User: A tryptophan sits on a loop of pyridoxamine 5'-phosphate oxidase from Actinomycetes, in a site shared with helices and strands. What does a 63-residue minibinder need to fit there?

Target: MRPDMTAFSETQRQEFLADLHVGVLSVAAGDRPPASVPIWYGYTPGGNILISTGASSRKARLIEQAGAVSLVVQREEPPYQYVVVEGTVVDTTTPTPLNVREDIAIRYLGEDGGRAFVKSLEGQQSVLFTIRPDRWITADFSGEL

Starting binder: QDNLTAKELIDLFEKLKAEFEEIYRTQGVDAARDAIFAFRDASSGRLRNLAIANVHQVLGGEY

Modelled complex:
Amino acid sequence: MRPDMTAFSETQRQEFLADLHVGVLSVAAGDRPPASVPIWYGYTPGGNILISTGASSRKARLIEQAGAVSLVVQREEPPYQYVVVEGTVVDTTTPTPLNVREDIAIRYLGEDGGRAFVKSLEGQQSVLFTIRPDRWITADFSGEL
Amino acid sequence: QDNLTAKELIDLFEKLKAEFEEIYRTQGVDAARDAIFAFRDASSGRLRNLAIANVHQVLGGEY
């Protein structure tokens, strides 16, 4: 059986988001089109999305203003699948706690690389946005290919 | 998978950051963005993820 255009179950979408992807974050930008940027994120199934970024960045200002974001994650090779989360910022912490910065960096660079990366950014002011998933949009094209 | 140690990975990150910052300074944001994404597209694994970090470190005022 090929599940064409089948939506993910709750467990499947959470596990997909927890898997390693570089996400695309989108946020309202007033009169300009939404700001969109590839970004690292943290996530554990059932939990919130964690985004740490520079406190003076454009995206940080826009996220603070909008209080809401969209995050898209996808497979870039077959089977093609994607998940979109529309979420609300439920907490903002400045600076990002060290353990959270490390946990996110370790996802993308491995244990030793991630810890070294965070240490190399010592002194840079970060902000942590905690985002509650409100709505999920999922697509599974594995049956199409 | 790259064979870089943690030190080698961070040395590479800092070297790339400096190169992209120079491009930004001398040629502007579009040239720096294009250079960062060209590096990403030529890379795999952790090096692709490292390119994303350079977007934020070099171009955070724009993105």

Expert: Every structure and outcome here reflects a computed picture of the interface, and none is an experimental measurement. The binder's third helix lies across that tryptophan, the target's Trp40, and the adjoining strand, while its first helix meets a target helix around Phe117.

User: What does changing the binder's phenylalanine 13 to tyrosine do?

Expert: Phe13, on the first helix, rests against target Phe117. The replacement is predicted to weaken binding. Tyrosine keeps that contact, so its added hydroxyl may simply suit the nonpolar surroundings poorly.

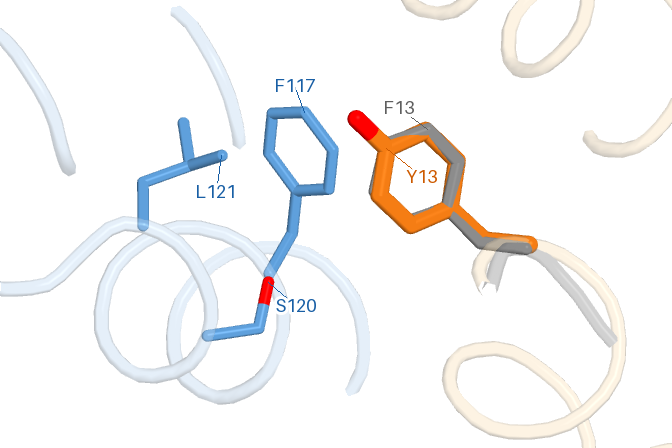
Phenylalanine 13 to tyrosine, with the old side chain gray, the new one orange, and target Phe117, Ser120 and Leu121 blue. Here and below, any dashes link polar atoms that lie close in one sampled model; some don't hold up in repeat predictions, and the text doesn't count them.

User: How about alanine 6 to serine with glutamate 14 to aspartate?

Expert: Both are on the first helix, where Ala6 sits against target Asp112 and Glu14 grazes target Ser120. Computed binding goes down. Ser6 adds hydrogen bonds to the target backbone at Asp112 and Gly113, while Asp14 has no lasting contact. Both new residues favor helices less, which might outweigh those bonds.

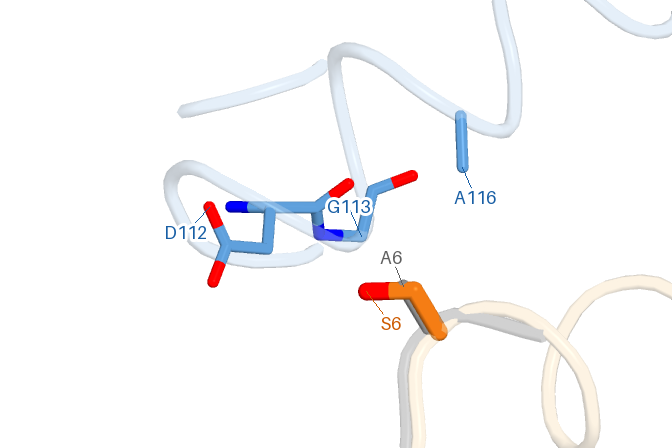
Alanine 6 to serine, beside target Asp112, Gly113 and Ala116.

User: And lysine 17 to glutamine with glycine 61 to phenylalanine?

Expert: Lys17, on the first helix, brushes target Gln124, and Gly61, late in the third, brushes target Arg58. This variant is much less likely to bind, by the model. It has no reliable placement on the target, and the two effects cannot be separated.

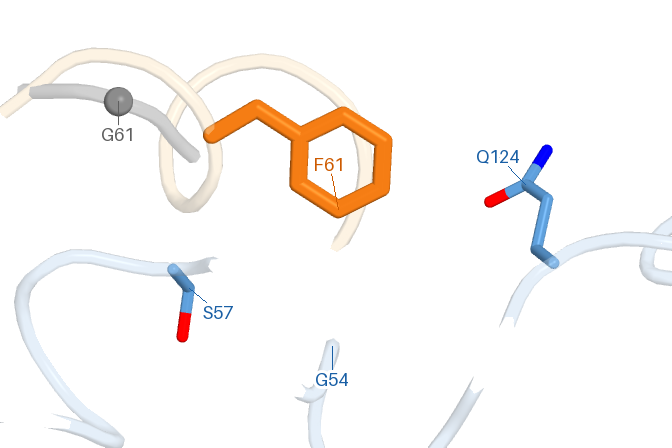
Glycine 61 to phenylalanine, with target Gly54, Ser57 and Gln124.

User: What about glycine 61 to isoleucine alone?

Expert: Gly61 has only that glancing contact with target Arg58. The replacement is predicted to be severely damaging. The binder's placement becomes uncertain; perhaps a branched, greasy side chain is unsuited to this helix end at the polar rim of the site.

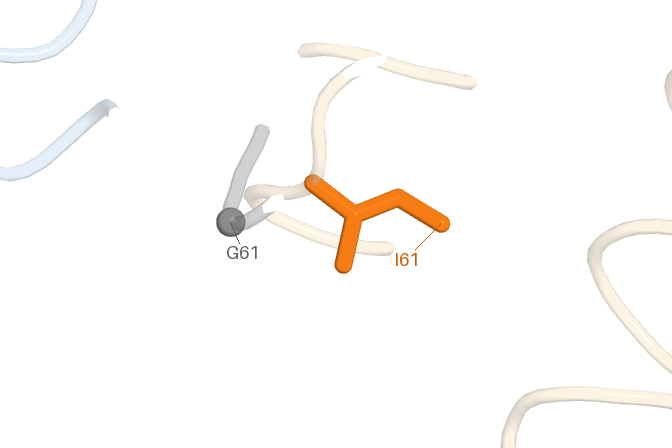
Glycine 61 to isoleucine, with no target residue near enough to draw.

User: Suppose we change isoleucine 52 to leucine and alanine 53 to valine?

Expert: From the third helix, Ile52 nestles among target Val22, Pro38, Ile39 and Trp40, and Ala53 meets target Trp40 and Phe117. Computed binding falls steeply. No convincing complex emerges. Both replacements remain hydrophobic, which suggests that shape matters here, though either could be responsible.

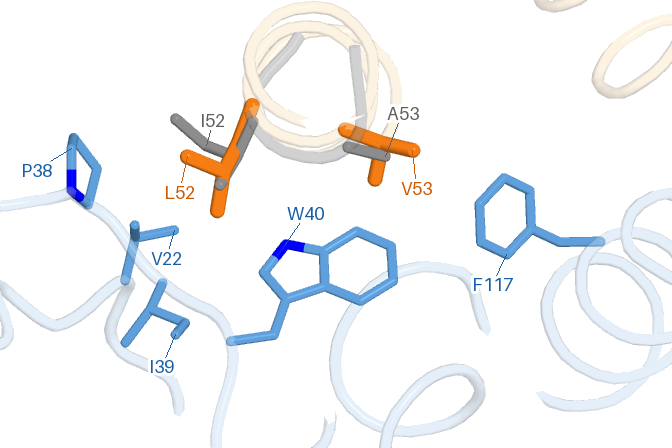
Isoleucine 52 to leucine and alanine 53 to valine, among target Val22, Pro38, Ile39, Trp40 and Phe117.

User: What happens with alanine 6 to tyrosine?

Expert: Ala6 lies against target Asp112. Tyrosine is predicted to diminish binding greatly. The binder finds no dependable position, probably because the ring needs more room than the two facing helices leave.

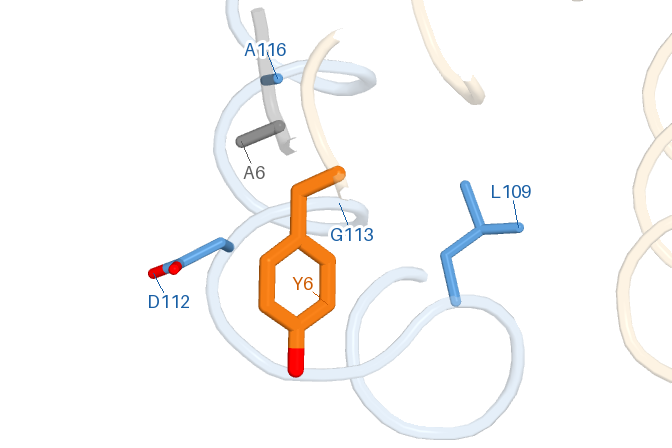
Alanine 6 to tyrosine, near target Leu109, Asp112, Gly113 and Ala116.

User: And leucine 9 to isoleucine?

Expert: Leu9, on the first helix, presses against target Leu109. By the model, this variant is less likely to bind. Ile9 only skims target Leu109 and Gly113, so branching closer to the backbone seems to loosen the fit.

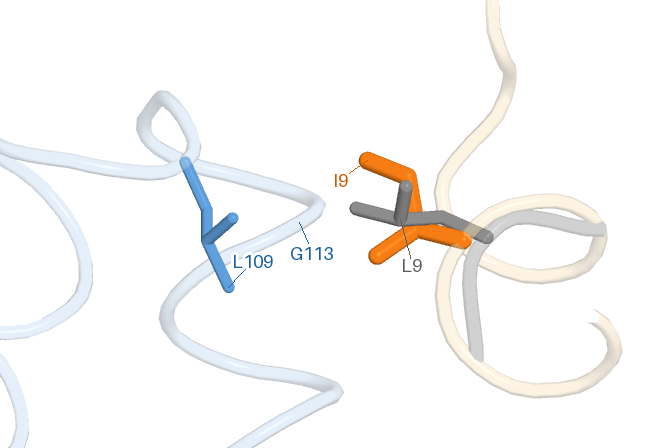
Leucine 9 to isoleucine, facing target Leu109 and Gly113.

User: How does leucine 9 to glutamate fare with glutamate 62 to tyrosine?

Expert: Leu9 covers target Leu109, while Glu62, ending the third helix, just reaches target Arg58. The pair is predicted to weaken binding sharply. No trustworthy arrangement results. Putting a charge against the target's leucine is a plausible cause, but the tyrosine may contribute.

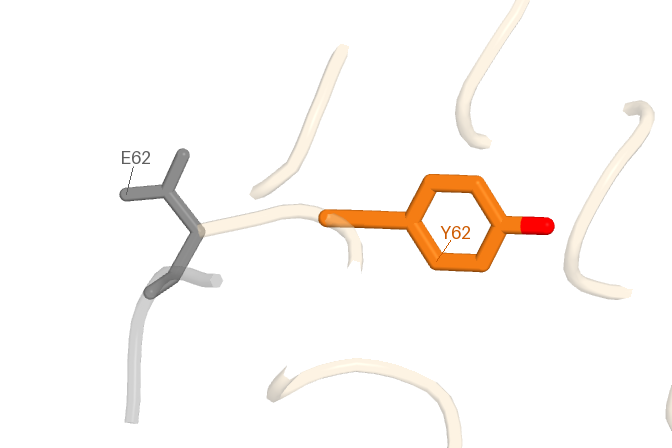
Glutamate 62 to tyrosine, overlaid on the earlier design's pose, with no target residue close enough to show.

User: What about phenylalanine 37 to valine?

Expert: Phe37 reaches from the second helix to target Pro38. Computed binding drops a long way. Val37 makes no persistent target contact, binder Asn49 loses its backbone hydrogen bond to target Trp40, and binder His56 leaves target Val37. The large ring may therefore help seat the third helix.

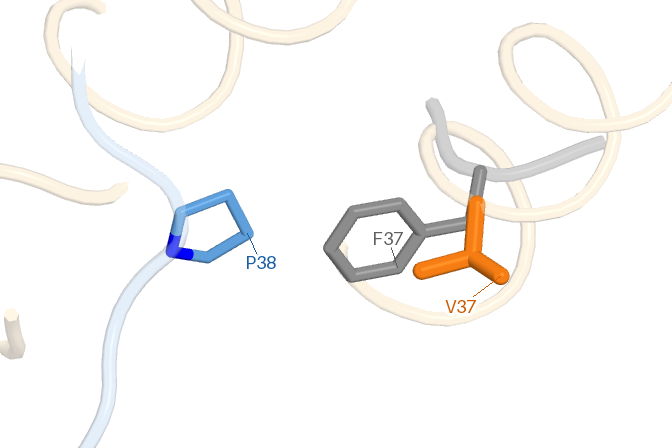
Phenylalanine 37 to valine, with target Pro38.

User: And arginine 46 to histidine?

Expert: Arg46, on the third helix, lies along target Leu109 and hydrogen-bonds to its backbone. Histidine is predicted to be highly damaging. The complex is left uncertain, and the shorter side chain probably cannot supply both interactions.

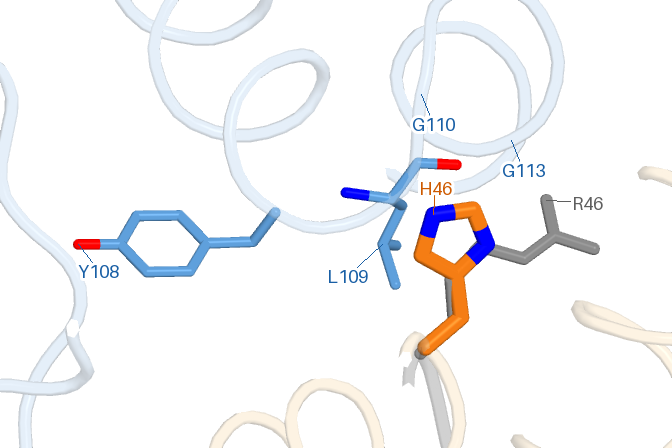
Arginine 46 to histidine, near target Tyr108, Leu109, Gly110 and Gly113.

User: What comes of histidine 56 to glutamine with tyrosine 63 to leucine?

Expert: His56, on the third helix, touches target Val37, Ile39 and Lys59, hydrogen-bonding to that lysine and the target's Pro38 backbone. The backbone of the terminal Tyr63 also bonds to target Lys59. The model finds this variant far less likely to bind. It has no settled placement. Disrupting the histidine's network could explain that, although neither replacement is isolated.

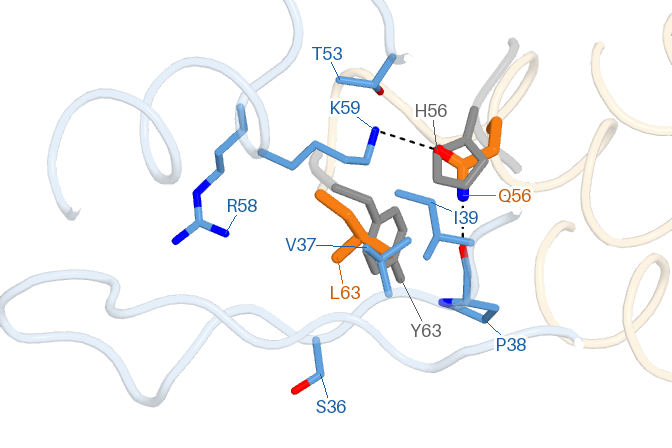
Histidine 56 to glutamine and tyrosine 63 to leucine, around target Val37, Pro38, Ile39 and Lys59.

User: How about glutamate 62 to aspartate?

Expert: Glu62 lightly touches target Arg58. The replacement is predicted to boost binding, and this variant becomes the running best. Asp62 keeps the negative charge and the same faint touch, so the contacts do not explain the gain.

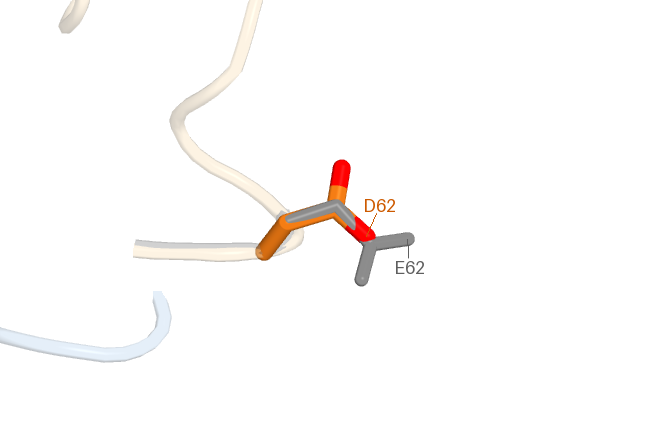
Glutamate 62 to aspartate, with no target residue within drawing range.

User: With Asp62 in place, what does leucine 9 to proline do?

Expert: In the running best, Leu9 fits against target Leu109 and Gly113. Computed binding plunges. The binder has no clear seat, likely because proline disturbs the first helix and removes leucine's reach.

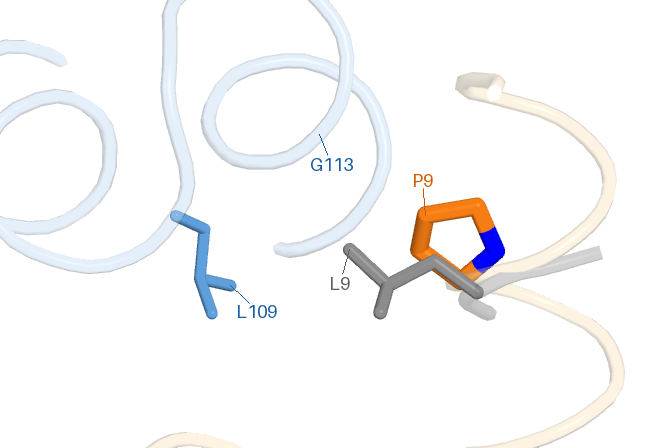
Leucine 9 to proline, overlaid on the earlier design's pose, with target Leu109 and Gly113.

User: And alanine 6 to tryptophan with glycine 60 to leucine?

Expert: Ala6 adjoins target Asp112, and Gly60, on the third helix, shares a backbone-to-backbone hydrogen bond with target Arg58. Together the replacements are predicted to diminish binding drastically. No reliable pose remains. Each adds bulk where the chains come close, so either might cause crowding.

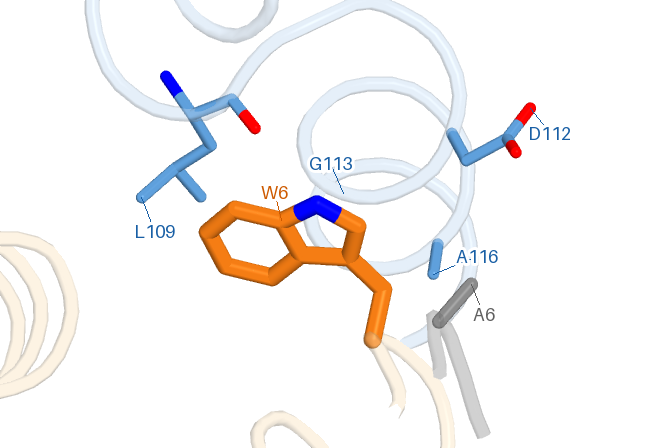
Alanine 6 to tryptophan, beside target Leu109, Asp112, Gly113 and Ala116.

User: What about tyrosine 63 to phenylalanine?

Expert: Tyr63 now leans on target Val37, and its backbone hydrogen-bonds to both the backbone and side chain of target Lys59. The replacement is predicted to be damaging. Phe63 retains these contacts except the bond to the lysine side chain, hinting that the hydroxyl indirectly helps position the binder's tail.

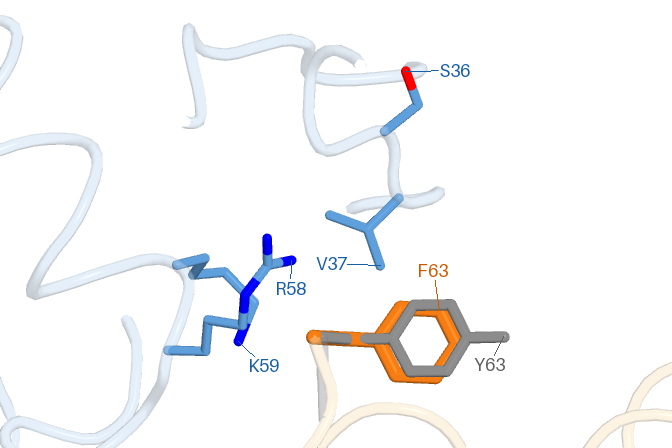
Tyrosine 63 to phenylalanine, with target Ser36, Val37, Arg58 and Lys59.

User: How does serine 44 to glutamate fare with glycine 61 to lysine?

Expert: Ser44, in the loop before the third helix, has no regular target contact, and Gly61 grazes target Arg58. Computed binding goes up, so both replacements join Asp62 in the running best. Glu44 still lacks a target partner, Lys61 only grazes the same arginine, and binder Tyr63 loses its bond to the target's Lys59 side chain. These contacts leave the gain unexplained. Lysine may suit an exposed helix better than glycine or a greasy residue, but neither replacement can be credited alone.

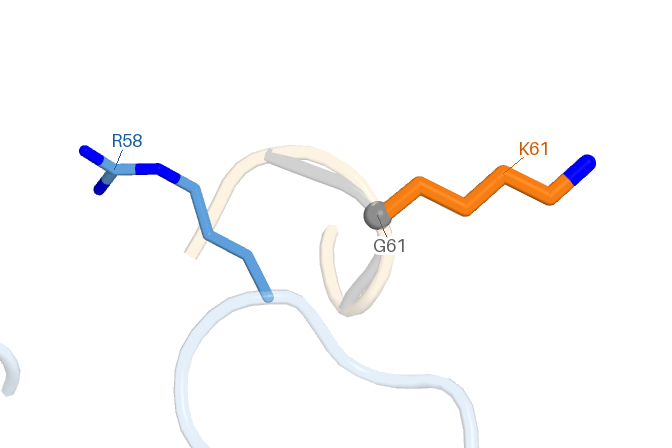
Glycine 61 to lysine, near target Arg58.

User: And asparagine 54 to leucine?

Expert: Asn54, on the third helix, makes no consistent contact with the target. Leucine is predicted to strengthen binding and is carried forward. It gains no target contact, and binder Asn49 stops resting against target Trp40 while keeping its hydrogen bond there. The benefit may be internal, since leucine favors helices more than asparagine does.

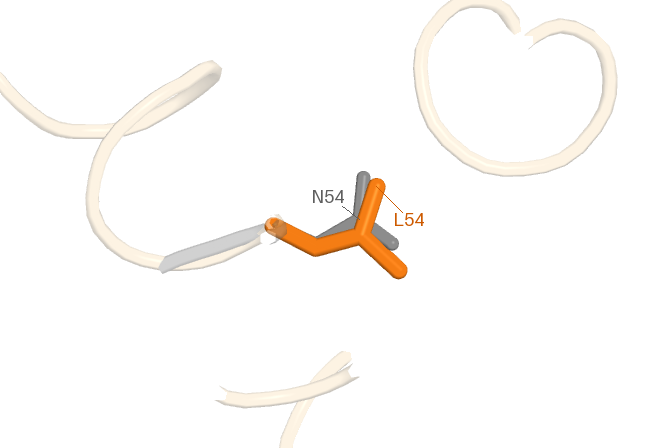
Asparagine 54 to leucine, with no target residue close enough to appear.

User: Which design is best overall?

Expert: It combines serine 44 to glutamate, asparagine 54 to leucine, glycine 61 to lysine and glutamate 62 to aspartate. By the model, it is far more likely to bind than the starting design, and its interface is confidently predicted.

Its sequence: QDNLTAKELIDLFEKLKAEFEEIYRTQGVDAARDAIFAFRDASEGRLRNLAIALVHQVLGKDY

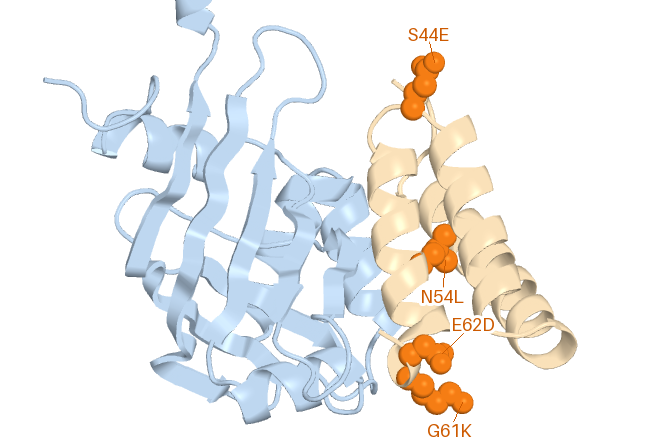
The whole final complex, with the target pale blue, the binder pale orange, and side chains that differ from the start as orange spheres.

User: So what does this target want from a binder?

Expert: The predictions favor a closely fitted third helix, with hydrophobic Ile52 and small Ala53 against target Trp40, and His56 hydrogen-bonding to target Pro38 and Lys59. Binder Arg46 and Asn49 offer hydrogen bonds to the target backbone at Leu109 and Tyr108, binder Leu50 covers that leucine, and binder Gln57 bonds to target Gln124. The backbones of binder Gly60 and Tyr63 pair with target Arg58 and Lys59.

On the first helix, they favor a small Ala6 and nonpolar Leu9, Ile10 and Phe13, facing the target from Leu109 to Leu121. The binder's aromatic Phe37 appears worth keeping, although its direct contact is absent from the final interface.

They disfavor bulk at binder position 6, reshaping or adding polarity to the hydrophobic contacts, proline in the first helix, and large greasy residues at position 61. The predicted gains come from outside the main contacts: charged residues at the periphery and a helix-friendly leucine at position 54.